Student: A phenylalanine on a helix, with an aspartate and a lysine close by, marks this site on TsaE, the tRNA threonylcarbamoyladenosine biosynthesis protein from Alphaproteobacteria.

The target sequence is: MHNLQKTFTTYSEEETALVAQDIAGFLKPRDVILLKGELGAGKSTFARALIQALCAEHTEVPSPTFTLVQTYETPNFVVWHFDLYRLNHQQEIYELGIEEAYASGVCLIEWPERLGTALPKAYLEIELSYGDHENERILCLTQR

The starting minibinder, 65 residues long, is: SGIAVIFILKIYVGNPVVLQRAARLYSEEGYSPREVLQQLAKEASGELREKIEEALRIYEEWAAQ

Here is the predicted structure of the unmutated complex.
Amino acid sequence: MHNLQKTFTTYSEEETALVAQDIAGFLKPRDVILLKGELGAGKSTFARALIQALCAEHTEVPSPTFTLVQTYETPNFVVWHFDLYRLNHQQEIYELGIEEAYASGVCLIEWPERLGTALPKAYLEIELSYGDHENERILCLTQR
Amino acid sequence: SGIAVIFILKIYVGNPVVLQRAARLYSEEGYSPREVLQQLAKEASGELREKIEEALRIYEEWAAQ
């Protein structure tokens, strides 16, 4: 098990967005980011900040709650934003194009517990949880 | 991977200017993760250099697993 792990504490959505912006600067094709955490912990806020850093600050980033996937063009790669919360059957993941996304794009996957056998061998896992105070979040980043 | 560099730099160096320089080396100039850390160490001095050299050692231990 080859893990680099770091825990960050943030005290606002702005601070959480800055973590996303730092990560955006290091993304290349075939990178996979998995977002874990309870509903409302900030996964979609993190995802929006990351995509806006790659595309443009004003880019609309709606949660793909019904489509399960949305893509975004950047100069260097396509970002594939998956939200698997409403996934009914694991086979649907392949119909959404996950293999193409892994092969050529940058993947940002919310609720990756639903991936099952589609889980890639290497990825950055980000787990968001609530801290002790109202706006406090704990971000545990693990490179696998 | 390039993401491992951001972890190691944030953990062991904690310097935003260094992180921005690392991103340019990696993304714009095509340096490998190891080359990024090596170049940053060459550019730094004093305590900062020592921190970056420790970061490089940690990266190499992780990569060798």
């Amino acid at each position: 098990m080859h893990n680099l792990q770091k825990t960050f504490t943030t005290y606002s959505e702005e601070e959480t967005a800055l973590v996303a912006q730092d990560i955006a600067g290091f993304l290349k094709p075939r990178d996979v980011i998995l977002l874990k955490g309870e509903l409302g912990a900030g996964k979609s806020t993190f995802a929006r900040a990351l995509i806006q850093a790659l595309c443009a600050e004003h880019t609309e980033v709606p949660s793909p709650t019904f489509t399960l996937v949305q893509t975004y063009e950047t100069p260097n790669f396509v970002v594939w934003h998956f939200d698997l919360y409403r996934l009914n059957h694991q086979q649907e993941i392949y119909e959404l194009g996950i293999e193409e996304a892994y092969a050529s794009g940058v993947c940002l996957i919310e609720w990756p517990e639903r991936l099952g056998t589609a889980l890639p061998k290497a990825y950055l896992e980000i787990e968001l949880s609530y801290g002790d105070h109202e706006n406090e979040r704990i971000l545990c980043l693990t490179q696998r | 991977s390039g993401i491992a560099v951001i972890f190691i730099l944030k953990i062991y160096v904690g310097n935003p200017v260094v992180l921005q320089r690392a991103a340019r080396l990696y993304s714009e100039e095509g340096y490998s993760p190891r080359e990024v850390l090596q170049q940053l160490a060459k550019e730094a001095s004093g305590e900062l250099r020592e921190k970056i050299e420790e970061a490089l050692r940690i990266y190499e231990e992780w990569a060798a697993q």

How are its variants judged?

Tutor: Each is ranked against the parent sequence, meaning the best design so far. All structures and outcomes here are computed, and none reflects a measured affinity. The starting design cannot be placed reliably on the target, so we begin without contacts to read.

Student: What does F7S do, in the binder's first helix?

Tutor: Phe7 has no established partner, and with serine there, predicted binding is about the same. The placement stays uncertain, so trading the ring for a small polar group seems to settle nothing. The parent sequence stands.

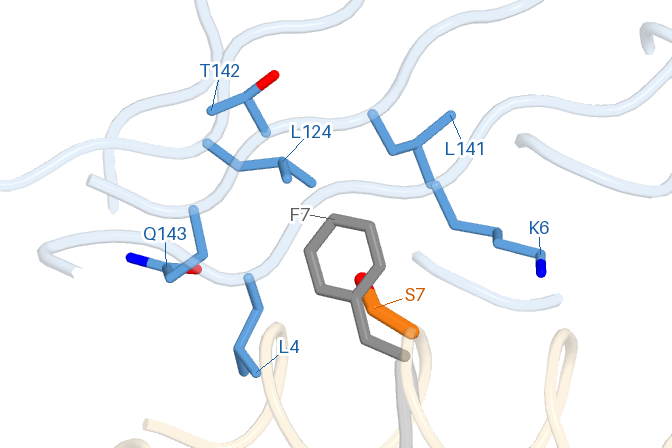
F7S, with the old side chain in gray, the new one in orange, and target residues including Leu4, Lys6 and Leu141 in blue. In every panel, a dashed line is a polar contact in that particular model; the text follows the consensus of the predictions, so the two can differ.

Student: And Y26H, in the second helix?

Tutor: What the binder's Tyr26 touches is unclear at this stage. Histidine is predicted to impair binding. Its ring is smaller and more polar, which may matter, but there is no dependable complex to show why.

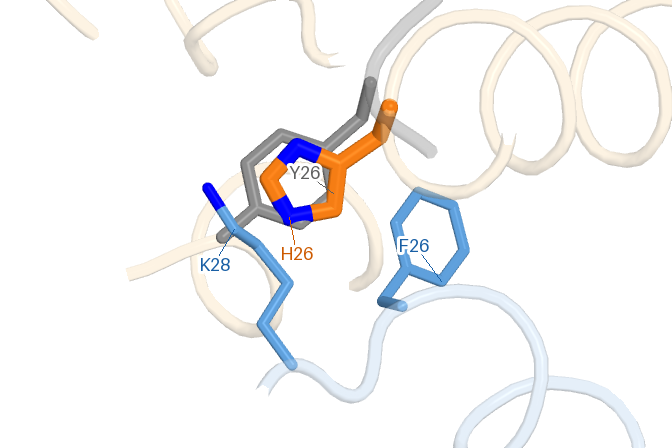
Y26H on the binder, beside target Phe26 and Lys28.

Student: L19R puts a positive charge on that same helix. What follows?

Tutor: Leu19 has no assignable contacts either, and predicted binding hardly changes. This variant also lacks a settled position, so nothing can be said about a partner for the arginine. Leucine stays.

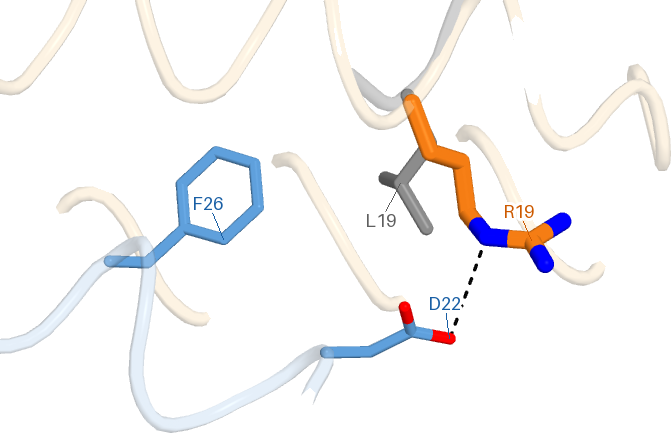
L19R with target Asp22 and Phe26.

Student: What about a charge on the first helix, with A4K?

Tutor: The surroundings of Ala4 are uncertain, and predicted binding is weaker with lysine. A long, charged side chain may be hard to fit in place of a methyl group, though the model is too unsure to confirm that.

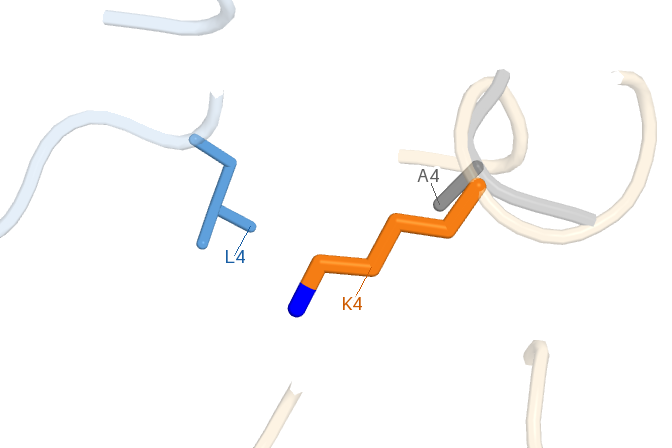
A4K near target Leu4, with the old binder laid onto the new pose.

Student: Suppose F7Q comes together with Q65K, at the binder's C-terminus.

Tutor: Neither original residue has a trustworthy contact. The pair is predicted to impair binding and is dropped. The complex remains unresolved, and either mutation could be responsible.

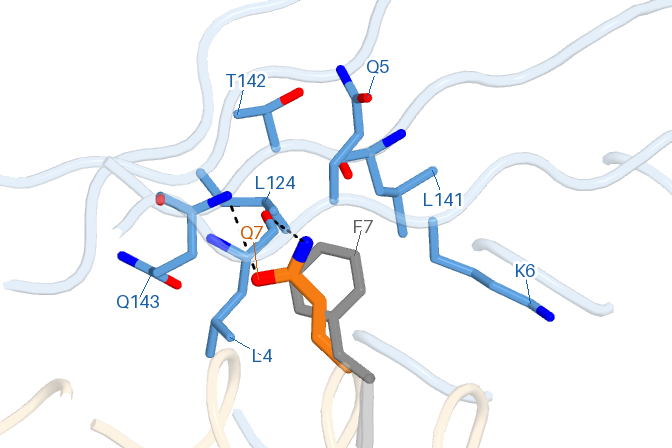
F7Q among target residues including Leu4, Gln5, Lys6 and Gln143.

Student: How does F7H fare?

Tutor: Replacing the still unplaced Phe7 with histidine gives weaker predicted binding. No reliable arrangement emerges, so I can only suggest that a polar ring suits this position poorly.

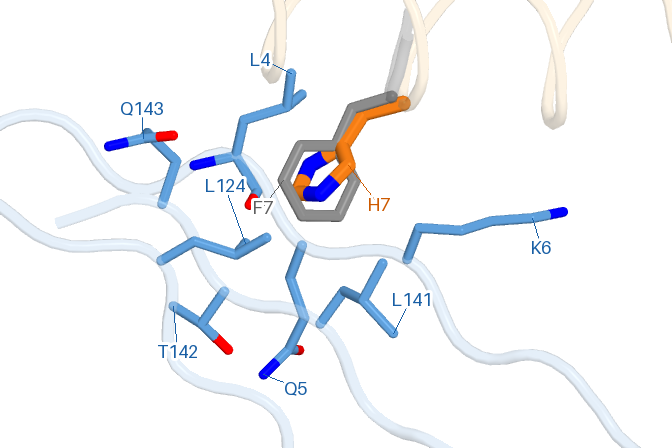
F7H with target residues including Leu4, Lys6, Leu124 and Leu141.

Student: And F7V?

Tutor: Starting from the same phenylalanine, this mutation is predicted to improve binding, and the variant becomes the parent sequence. The binder now takes a definite position, with Val7 against Leu4 on a target strand. The likely requirement is a side chain both compact and nonpolar: phenylalanine is bulky, while serine, glutamine and histidine are polar.

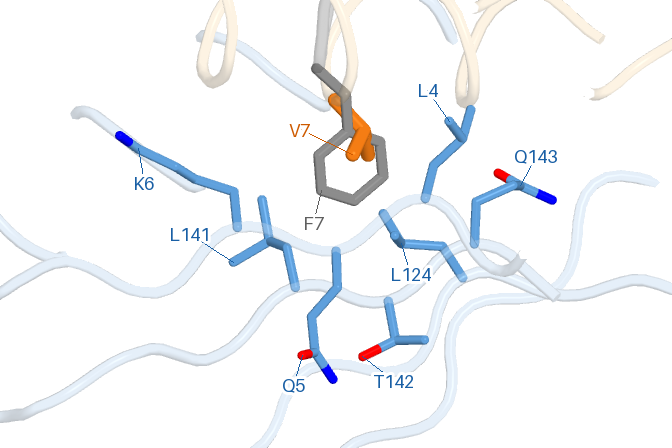
F7V with target residues including Leu4, Gln5, Lys6 and Leu141.

Student: Near the start of the first helix, what does G2L change?

Tutor: The binder's Gly2 only grazes target Phe26. With leucine, predicted binding is essentially level, so glycine is retained. Leu2 does rest on Phe26, binder Ser1 and Ile3 reach target Gln143, and Val7 meets target Lys6. But Ile3, Ile6 and Val7 lose touch with target Leu27, Asp22 and Leu4, respectively. The gains and losses may cancel.

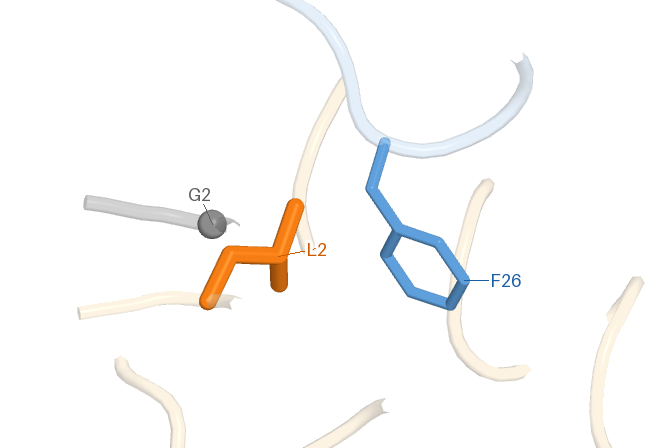
G2L beside target Phe26.

Student: What happens with W62D, in the fourth helix?

Tutor: Trp62 lies against target Leu4 and Gln143. Aspartate is predicted to impair binding, and the binder no longer has a well-defined placement. A short, charged side chain probably cannot replace the broad ring that covers those strand residues.

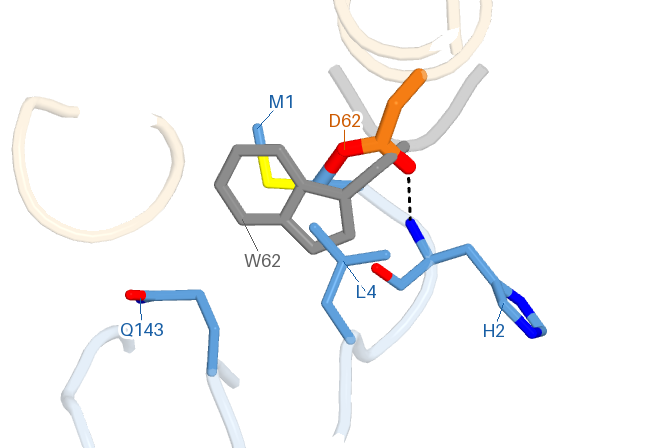
W62D with target Met1, His2, Leu4 and Gln143.

Student: I6M exchanges one hydrophobic residue for another in the first helix. How does it rank?

Tutor: Ile6 touches Asp22, Ile23 and Phe26 on the target's helix. Predicted binding is far stronger with methionine, which is carried forward. Met6 keeps Ile23 and Phe26 and no longer touches Asp22. Its flexible, unbranched chain may fit the nonpolar pair better without crowding a charged group, although the contacts alone don't explain so large a gain.

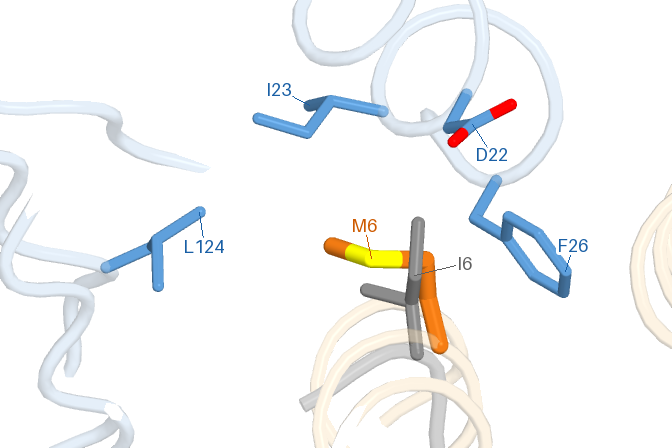
I6M with target Asp22, Ile23, Phe26 and Leu124.

Student: What about G30D, in the loop after the second helix?

Tutor: Gly30 has no consistent partner on the target. The mutation is predicted to impair binding, so it is left behind. Asp30 forms a salt bridge with target Lys28, while binder Ile3 and Lys10 lose their packing against target Asp31 and Asp22, respectively. An exposed salt bridge often earns little, because water already solvates both charges. The loop may also need glycine's backbone freedom.

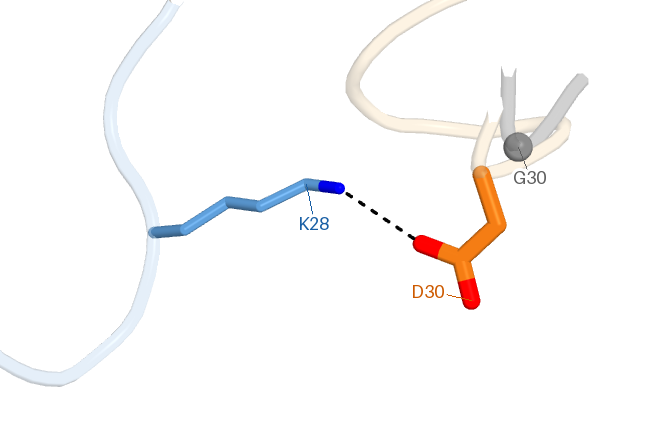
G30D beside target Lys28.

Student: Back in the first helix, what do K10M and I11E do together?

Tutor: Lys10 leans on target Asp22 and forms a salt bridge with it, while Ile11 touches target Gln5 and Lys6. The pair is predicted to improve binding greatly, and both mutations enter the parent sequence. Met10 settles against target Lys6, Phe8 and Leu141. Glu11 lies along that same lysine and makes a salt bridge to it. Elsewhere, Val7 adds target Gln5, and Ile3 gives up target Leu27 and Asp31.

Plausibly, methionine covers a nonpolar patch on the strands while glutamate pairs with the charge at its edge. Neither mutation appears alone, so the credit cannot be divided.

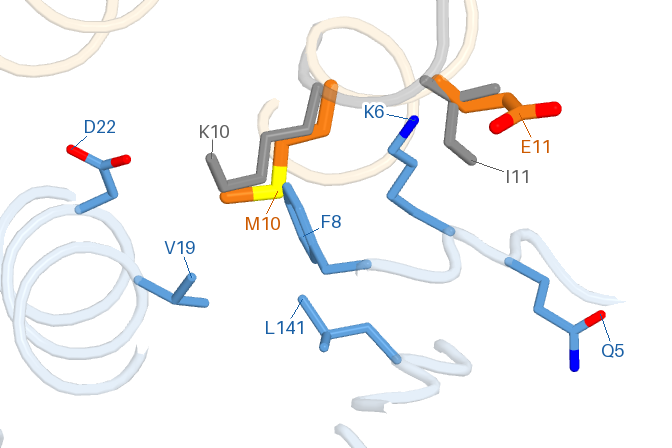
K10M and I11E with target residues including Lys6, Phe8, Asp22 and Leu141.

Student: How does S27N compare, in the second helix?

Tutor: Ser27 makes a hydrogen bond to the backbone of target Gly25. Asparagine leaves predicted binding about where it is, and serine remains. Asn27 keeps that bond, adds one to the backbone of target Leu27, and touches Lys28. Interface hydrogen bonds replace bonds to water, which may be why the additions bring no clear benefit.

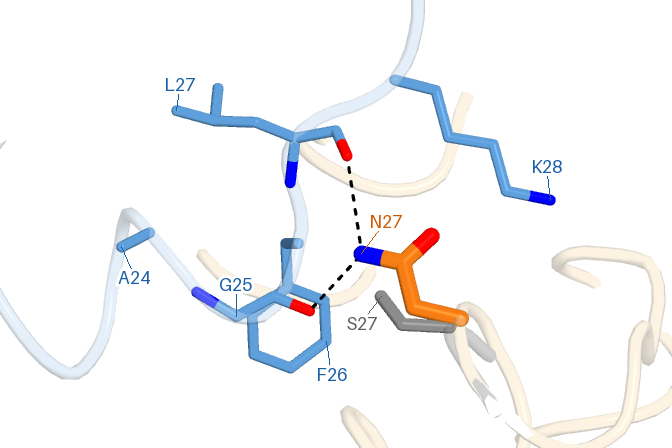
S27N with target residues including Gly25, Leu27 and Lys28.

Student: And S1N combined with W62M?

Tutor: Ser1, at the binder's N-terminus, just brushes target Gln143, and Trp62 covers both Gln143 and Leu4. Predicted binding is weaker for this variant. Asn1 is as marginal a contact as serine, while Met62 holds Leu4 but loses Gln143. A need for the broad ring would agree with W62D, though a cost from S1N cannot be excluded.

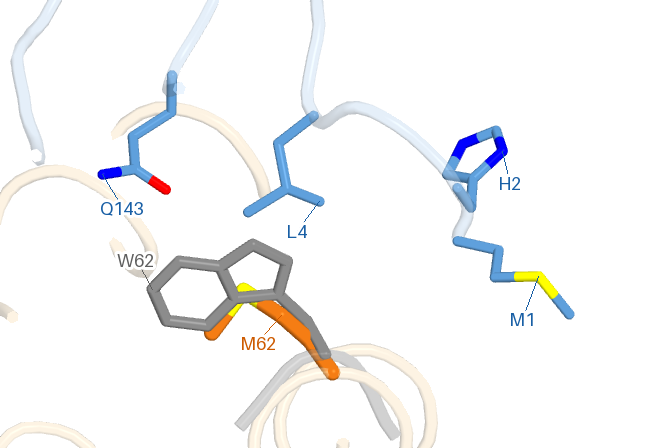
W62M with target Met1, His2, Leu4 and Gln143.

Student: What does A4H do in the first helix?

Tutor: In this parent sequence, Ala4 makes only glancing contact with target Leu4 and Gln143. Histidine is predicted to impair binding. His4 presses on both residues and binder Ile3 also reaches Gln143, but Trp62 loses its contact there. A larger residue may compete with the tryptophan for space, which would also fit the result for A4K.

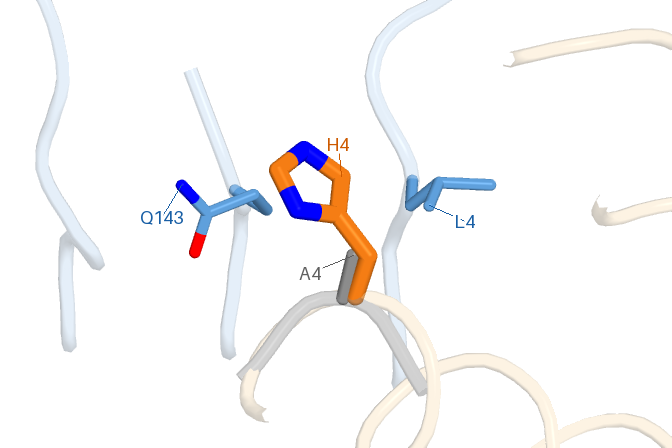
A4H beside target Leu4 and Gln143.

Student: And Y26E, in the second helix?

Tutor: The binder's Tyr26 now rests against target Phe26 and Lys28, with a backbone hydrogen bond to Lys28. With glutamate, predicted binding is weaker. Glu26 still touches Lys28 but forms no salt bridge, and both the Phe26 contact and the hydrogen bond disappear. Binder Ser27 also loses its bond to target Gly25. Taken with Y26H, this suggests that tyrosine's large ring helps seat this end of the helix.

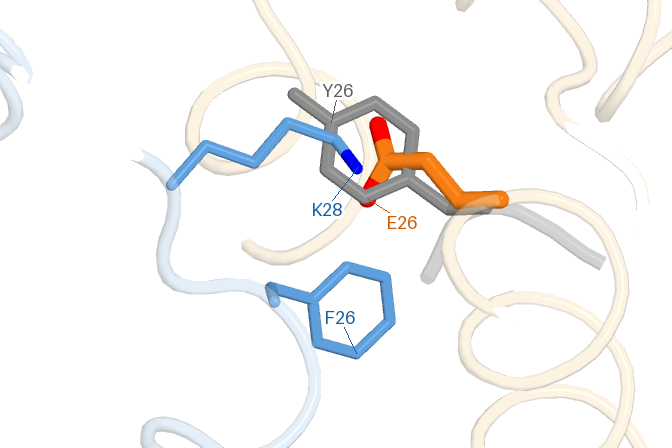
Y26E on the binder, with target Phe26 and Lys28.

Student: Which design ranks highest overall?

Tutor: The one carrying F7V, I6M, K10M and I11E. Its predicted binding is far stronger than the starting design's, and its interface is modelled with confidence.

Its sequence is: SGIAVMVILMEYVGNPVVLQRAARLYSEEGYSPREVLQQLAKEASGELREKIEEALRIYEEWAAQ

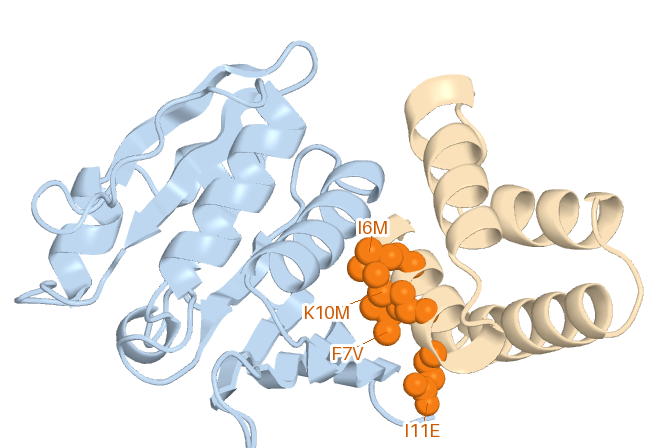
The whole final complex, with the target in pale blue, the binder in pale orange, and side chains that differ from the start as orange spheres.

Student: So what does this target want from a binder?

Tutor: The predictions favor nonpolar cover over two neighboring areas. One centers on target Phe26, surrounded by binder Ile3, Met6, Leu19, Ala22, Ala23 and Tyr26. Flexible methionine is preferred at position 6 and tyrosine at 26, while either serine or asparagine at 27 can bond to the target's backbone.

The other lies on the target's strands. There, compact Val7, Ile8 and broad Trp62 gather around target Leu4, and Gln65 meets the nearby target Met1. Met10 and Glu11 are favored as a pair, with methionine against target Phe8 and Leu141 and glutamate bridging to Lys6. Ile3, Ile8, Ala22 and Ala23 are never varied, so their roles rest on modelled contacts alone.

The predictions argue against bulky or polar residues at binder position 7, enlarging Ala4, giving up the rings of Tyr26 or Trp62, and putting aspartate in place of Gly30. They favor side chains that fit while leaving the main nonpolar contacts in place, and an extra contact or salt bridge does not by itself ensure stronger predicted binding.